Biochemist: Which surface does this minibinder cover? The target is the tr-type G domain of the Streptomyces rimosus oxytetracycline resistance protein.

Target: MNKLNLGILAHVDAGKTSLTERLLHRTGVIDEVGSVDAGTTTTDSMELERQRGITIRSAVATFVLDDLKVNLIDTPGHSDFISEVERALGVLDGAVLVVSAVEGVQPQTRILMRTLRRLGIPTLVFVNKIDRGGARPDGVLREIRDRLTPAAVALSAVADAGTPRARAIALGPDTDPDFAVRVGELLADHDDAFLTAYLDEEHVLTEKEYAEELAAQTARGLVHPVYFGSALTGEGLDHLVHGIRELLPSVH

Starting binder: RMPLLAVVDENNKIIMGAKFEDGKWYVFTPEREWVEVDREKGLEYNEKVIKYALENELKLVFGEEEEE

The predicted pose of the binder on its target:
Amino acid sequence: MNKLNLGILAHVDAGKTSLTERLLHRTGVIDEVGSVDAGTTTTDSMELERQRGITIRSAVATFVLDDLKVNLIDTPGHSDFISEVERALGVLDGAVLVVSAVEGVQPQTRILMRTLRRLGIPTLVFVNKIDRGGARPDGVLREIRDRLTPAAVALSAVADAGTPRARAIALGPDTDPDFAVRVGELLADHDDAFLTAYLDEEHVLTEKEYAEELAAQTARGLVHPVYFGSALTGEGLDHLVHGIRELLPSVH
Amino acid sequence: RMPLLAVVDENNKIIMGAKFEDGKWYVFTPEREWVEVDREKGLEYNEKVIKYALENELKLVFGEEEEE
């Protein structure tokens, strides 16, 4: 079974805890959404000095996505130890950087992204909270391109943003008429073989060909796929899970 | 901040660990003792602790100070 060491990283209030809970619930690790904050397991049989008032919590949650074993590092305990454990990020095979569709790119978001890129960690972006009042997914995508990575590639779109009925819609070459211009041109900038296939008027690039090139360039840190959704409603989570399985480099 | 990161065995005994206590960094040695190290070594050892847990499929835990 292939393995993936995954980190979920976010600025304060971007919804890291809710997203983590949805992933854990989807895979059967927890029985209900919302239980992680209150139900973090405390182990009091450790050799540690309990007299110091220290609470012990699990630092890794392991779950399975079909044929992929995921080790989620830095589980939700409301601890963000990114700045204290930057070298620990070196264990990650991939990351999901969470950005709020309401608040957009924050100073902490930029610091997290810079660190991930410096360490060469393949990164997906999840734009959360598309259902919240004030959600502005297109504006936040522009902020991501301007402040985080010019190689941000939206692989989903949002309908009815800012309402309880907001939905994430997967984008692909068969369903998005602009896919070749948006995605194909970006990918072609980094790969001469892909460019040759892209420019061939007798060859229509398939969804599989796009997916393989996206995965290759994501693994090299050349592009950063963007998914929209809501951890609160669960919308867009299936698209993100698909991206984690298909675009982030796993190890066997 | 983060006072403890550790790999534990099936009996919840520490196999490897790093902690930050009273402004100093410590690592848990094979001799089962906490030894003071400088900050850079403490941070480096955190990565080793995590890697060891993941490679051996062992339980990785962290400790946080309780506050009221």

Structural biologist: It pairs a strand with the target's Thr55 to Ala59 and lays a helix against the target's Glu84, Ala88 and Val91. All structures and outcomes here are computed, not measured.

Biochemist: What's the verdict on the first step, P3F/N46T/V61Y?

Structural biologist: Favourable: predicted binding improves greatly, making this the working design. Where proline had no lasting contact, binder Phe3 meets the target's Phe81, Glu84 and Val85. Binder Tyr61 reaches beyond target Ile56 to Leu48, Arg57 and Ser58, while Thr46 only grazes the target. The rings probably bury more surface, though no mutation can be credited alone.

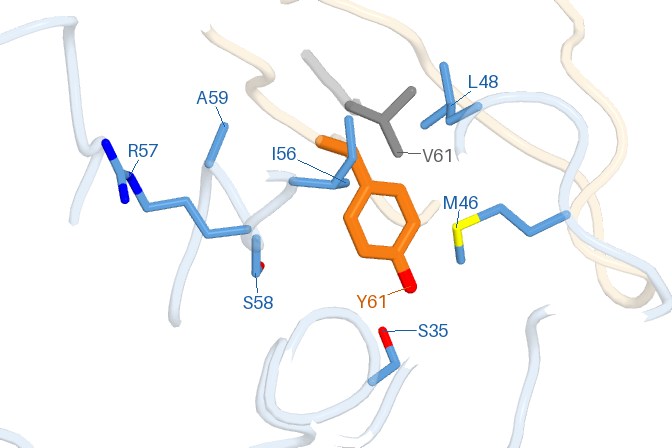
V61Y near target Leu48 and Ile56, with the old side chain gray, the new one orange and target residues blue. These views use one predicted model apiece and draw its polar contacts as dashes; the description keeps to bonds found in a majority of the models.

Biochemist: Give me a call on R1N/L4V: keep, cut, or indifferent?

Structural biologist: Cut; modelled binding worsens. Binder Asn1 settles against target Phe81, but Val4 loses leucine's contact with target Gln51, perhaps because it is too short.

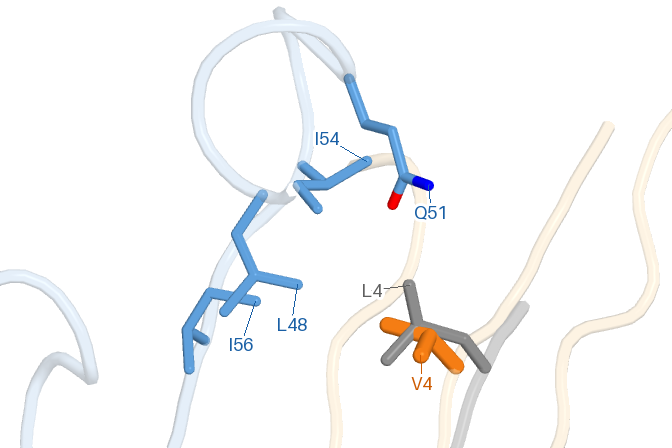
L4V near target Leu48 and Gln51.

Biochemist: Does R39M/E65A/E68S undermine what the working design already does well?

Structural biologist: Yes, severely, in the prediction. The replaced residues hardly touched the target, so their own contacts don't explain it. Elsewhere, binder Phe3 loses target Glu84, and binder Ile14 leaves target Glu47 and Leu48.

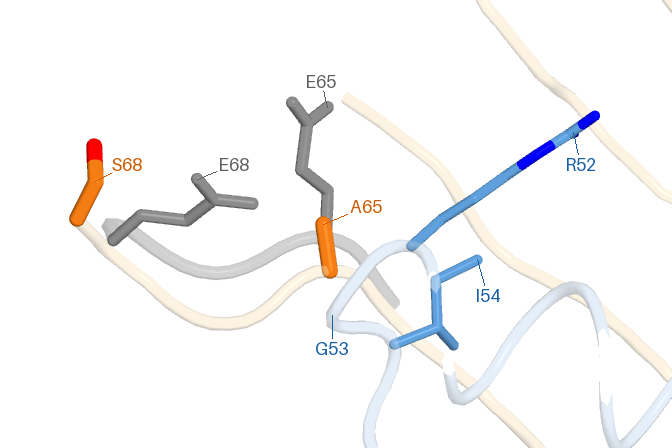
E65A/E68S, with target Arg52, Gly53 and Ile54.

Biochemist: Gain, loss or no change from Y61M/E66Q?

Structural biologist: A predicted loss. Binder Met61 gives up target Leu48, and Gln66 lacks glutamate's hydrogen bonds to target Gly53 and Thr55. The end of the strand pairing may loosen, despite new salt bridges to target Arg52.

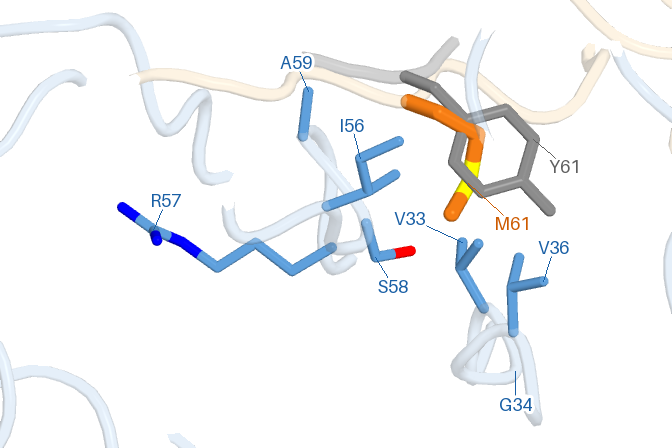
Y61M beside target Ile56, Arg57 and Ser58.

Biochemist: Is L43F/Y61M harmful or helpful to the complex?

Structural biologist: Very harmful, by the computation. Binder Met61 again misses target Leu48, while Phe43 keeps leucine's contacts with target Glu84 and Arg87 and adds Ser83. The ring may fit awkwardly between the helices, but the contacts don't account for so large a drop.

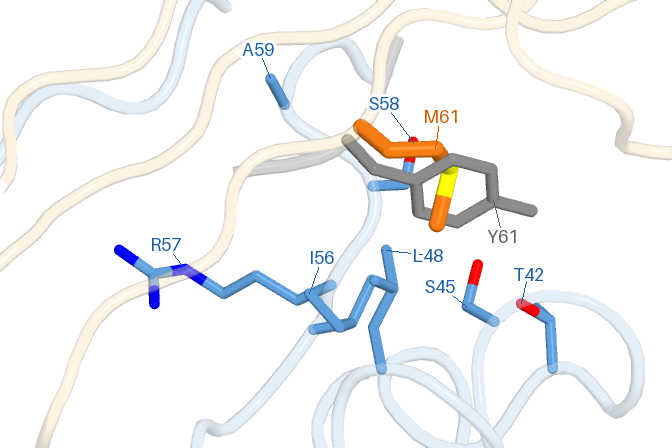
Y61M near target Leu48, Ile56 and Ser58.

Biochemist: What's the verdict on Y61L/E64N?

Structural biologist: Neutral. Predicted binding is about unchanged, so the working design stays. Binder Leu61 retains only target Ile56, and Asn64 loses the salt bridge to target Arg57 while preserving the backbone hydrogen bond to Thr55. Both the tyrosine ring and that bridge appear dispensable here.

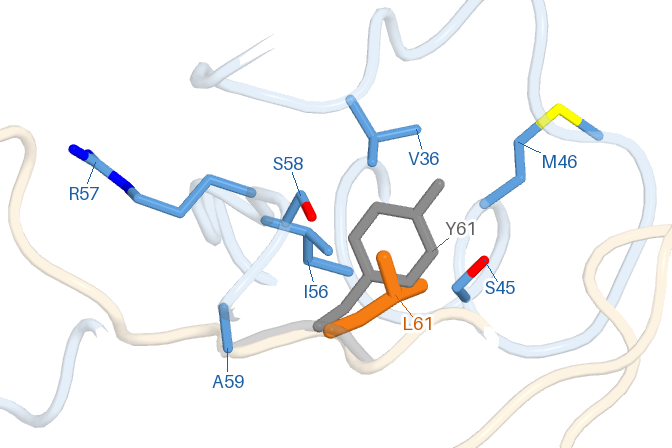
Y61L beside target Ile56, Arg57 and Ser58.

Biochemist: Keep, cut, or indifferent on E57I/G63A?

Structural biologist: Cut; expected binding is much weaker. Binder Ile57 cannot form glutamate's salt bridge with target Lys69. Ala63 touches target Ile56 more firmly than glycine did, though its methyl group might disturb the strand's fit.

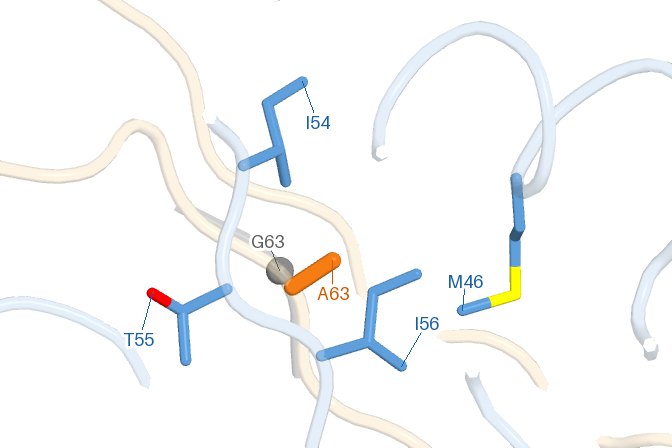
G63A near target Ile54, Thr55 and Ile56.

Biochemist: Does F20I/T46Y/E66N undermine the working design?

Structural biologist: Yes, predicted binding falls sharply. Binder Ile20 loses the ring's packing against target Phe81 and Glu84, and Asn66 drops the hydrogen bonds to target Gly53 and Thr55. Binder Tyr46 gains packing on target Val85 and Ala88, but binder Ile50 loses that alanine, which suggests crowding.

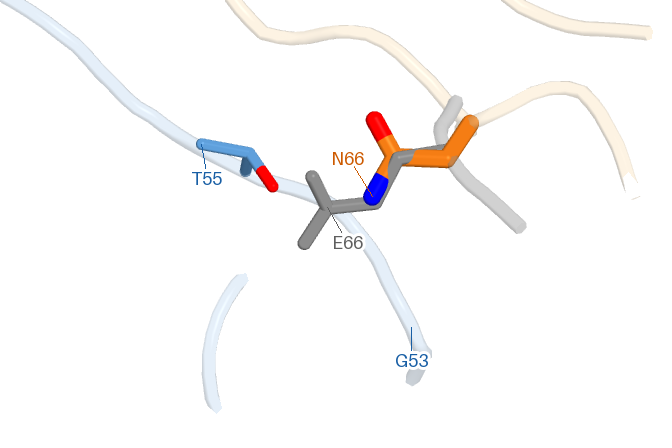
E66N beside target Gly53 and Thr55.

Biochemist: Gain, loss or no change from W25K/E40I/T46D?

Structural biologist: A large computed loss. Binder Lys25 only brushes target Glu84, where tryptophan rested, and Ile40 forfeits the salt bridge to target Arg87. Binder Asp46 sits against target Ala88, plausibly a costly place to bury a charge.

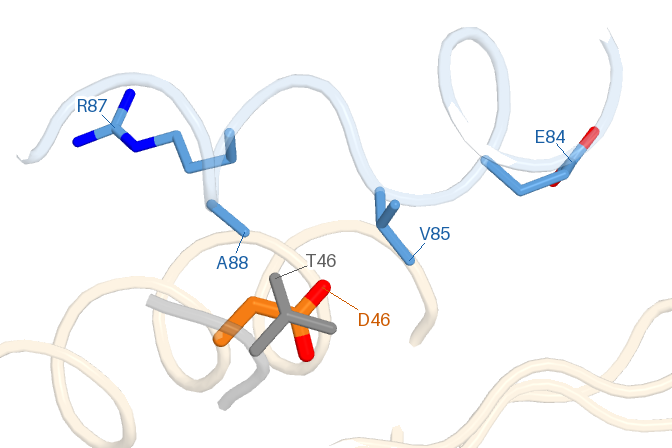
T46D near target Glu84, Arg87 and Ala88.

Biochemist: Is R1F/R39Q/E47K harmful or helpful?

Structural biologist: Strongly harmful, as modelled. Binder Phe1 gains packing on target His78 and Phe81, and Gln39 stays marginal like the arginine it replaces. But binder Lys47 draws away from target Arg87, which also loses its bridge to binder Glu40. Repulsion between the positive charges may be responsible.

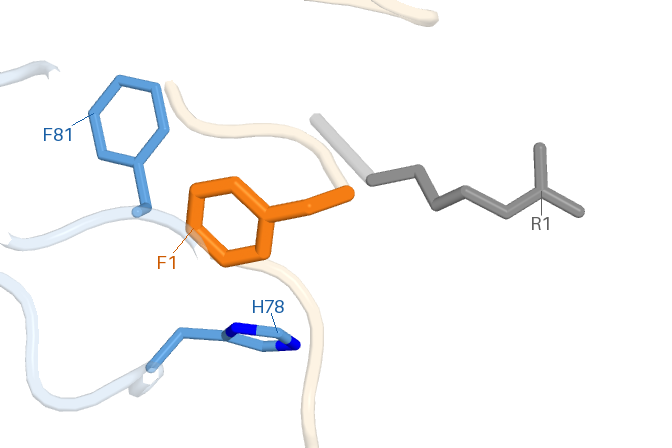
R1F beside target His78 and Phe81.

Biochemist: What's the verdict on F20A/Y61L?

Structural biologist: Unfavourable, with far weaker predicted binding and a shifted pose. Binder Ala20 no longer reaches target Phe81 or Glu84, while Leu61 lies against target Thr41 and Ile56. Since Y61L was tolerated alongside E64N, losing the binder's Phe20 is the likelier cause.

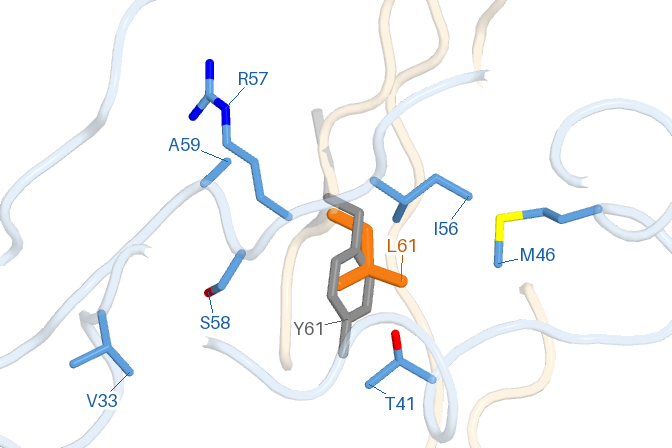
Y61L near target Thr41 and Ile56.

Biochemist: Give me a call on E44D/E47Q: keep, cut, or indifferent?

Structural biologist: Keep; modelled binding improves, and this becomes the working design. Binder Asp44 forms a salt bridge with target Arg87, which glutamate only grazed. Binder Gln47 still lies against that arginine, adding a hydrogen bond to its backbone and contact with target Val91. An amide can donate a hydrogen bond where a carboxylate cannot, which may contribute.

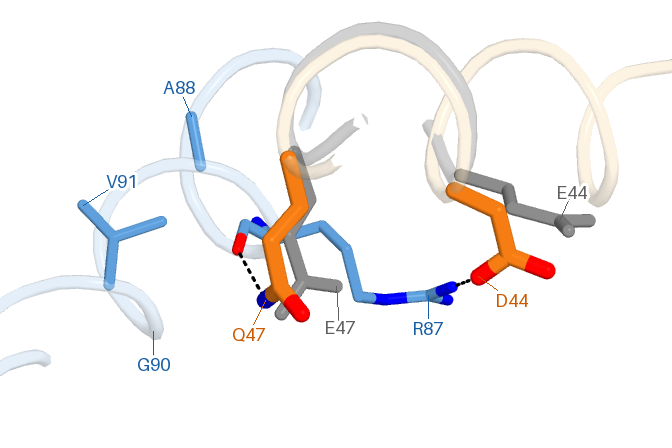
E44D/E47Q near target Arg87 and Val91.

Biochemist: Does F3Y/N12G undermine that design?

Structural biologist: Yes, it is predicted to bind more weakly. Binder Tyr3 keeps target Val85 but trades Phe81 and Glu84 for Pro76, perhaps to accommodate its hydroxyl. Binder Gly12 loses asparagine's contact with target Asp44.

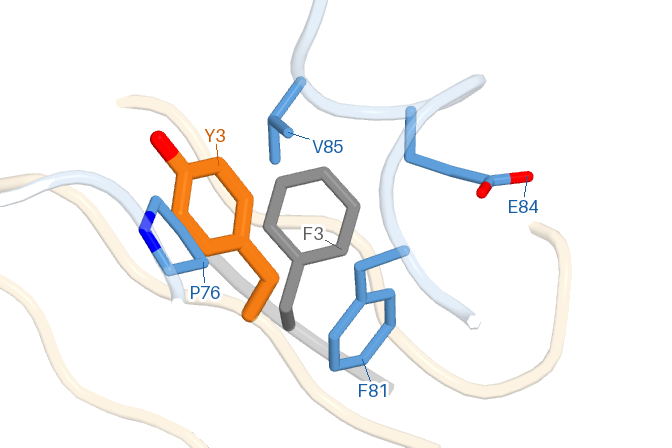
F3Y among target Pro76, Phe81, Glu84 and Val85.

Biochemist: Gain, loss or no change from F3N/W34K/Q47W?

Structural biologist: A large predicted loss. The binder cannot be placed reliably, so there are no new contacts to interpret. The step removes binder Phe3 and Gln47, both interface residues, and Trp34, which had no consistent target contact but might support the fold.

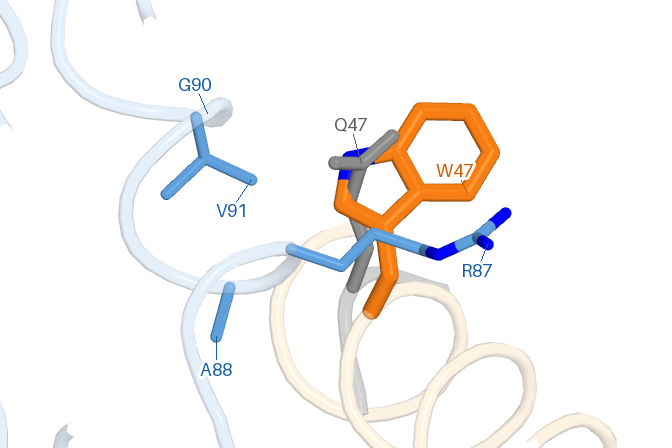
Q47W, with target Arg87, Ala88 and Val91.

Biochemist: Is L4M/I14V/F62L harmful or helpful?

Structural biologist: Helpful in the prediction, so it is carried forward. Binder Met4 moves from target Leu48 to Met46 and Glu49, and binder Val14 from target Glu47 and Leu48 to Ser45 and Met46. Binder Leu62 keeps its hold on target Arg57 and Pro76 and adds Asp74 and Thr75. Salt bridges also appear from binder Lys19 and Glu21 to target Glu49 and Arg52, respectively. Together these seem to outweigh losses such as binder Arg32's bridge to target Glu47.

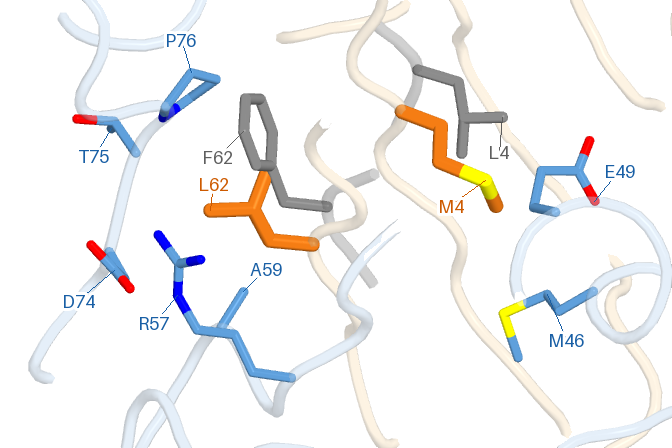
L4M/F62L near target Met46, Glu49, Arg57 and Pro76.

Biochemist: Which design comes out best overall?

Structural biologist: The one combining P3F/N46T/V61Y, E44D/E47Q and L4M/I14V/F62L. Its modelled interface is confident, and its predicted binding is far better than at the start.

Final binder: RMFMLAVVDENNKVIMGAKFEDGKWYVFTPEREWVEVDREKGLDYTQKVIKYALENELKLYLGEEEEE

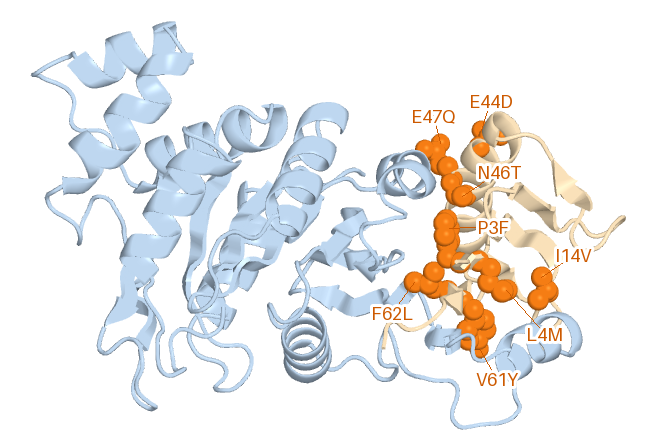
The final complex, with the target pale blue, the binder pale orange and side chains that differ from the start as orange spheres.

Biochemist: So what does this target want from a binder?

Structural biologist: The predictions favor a binder strand whose positions 60, 62 and 64 pair with the backbone of target Ala59, Arg57 and Thr55, with hydrophobic side chains at 60 to 62. They favor phenylalanines at binder positions 3 and 20 against target Phe81 and Glu84, and nonpolar residues at 4 and 14 against target Met46. On the binder helix, they favor acidic residues at 40 and 44 and glutamine at 47 around target Arg87, although the bridge from 44 does not persist in the final model. Binder Ile50 and Leu54 supply further hydrophobic packing.

Because the mutations came in groups, individual preferences are inferences. The predictions argue against removing the binder's rings at 3 and 20, placing bulk or charge at its position 46, setting a positive charge beside target Arg87, or giving up binder Glu66's hydrogen bond to target Thr55.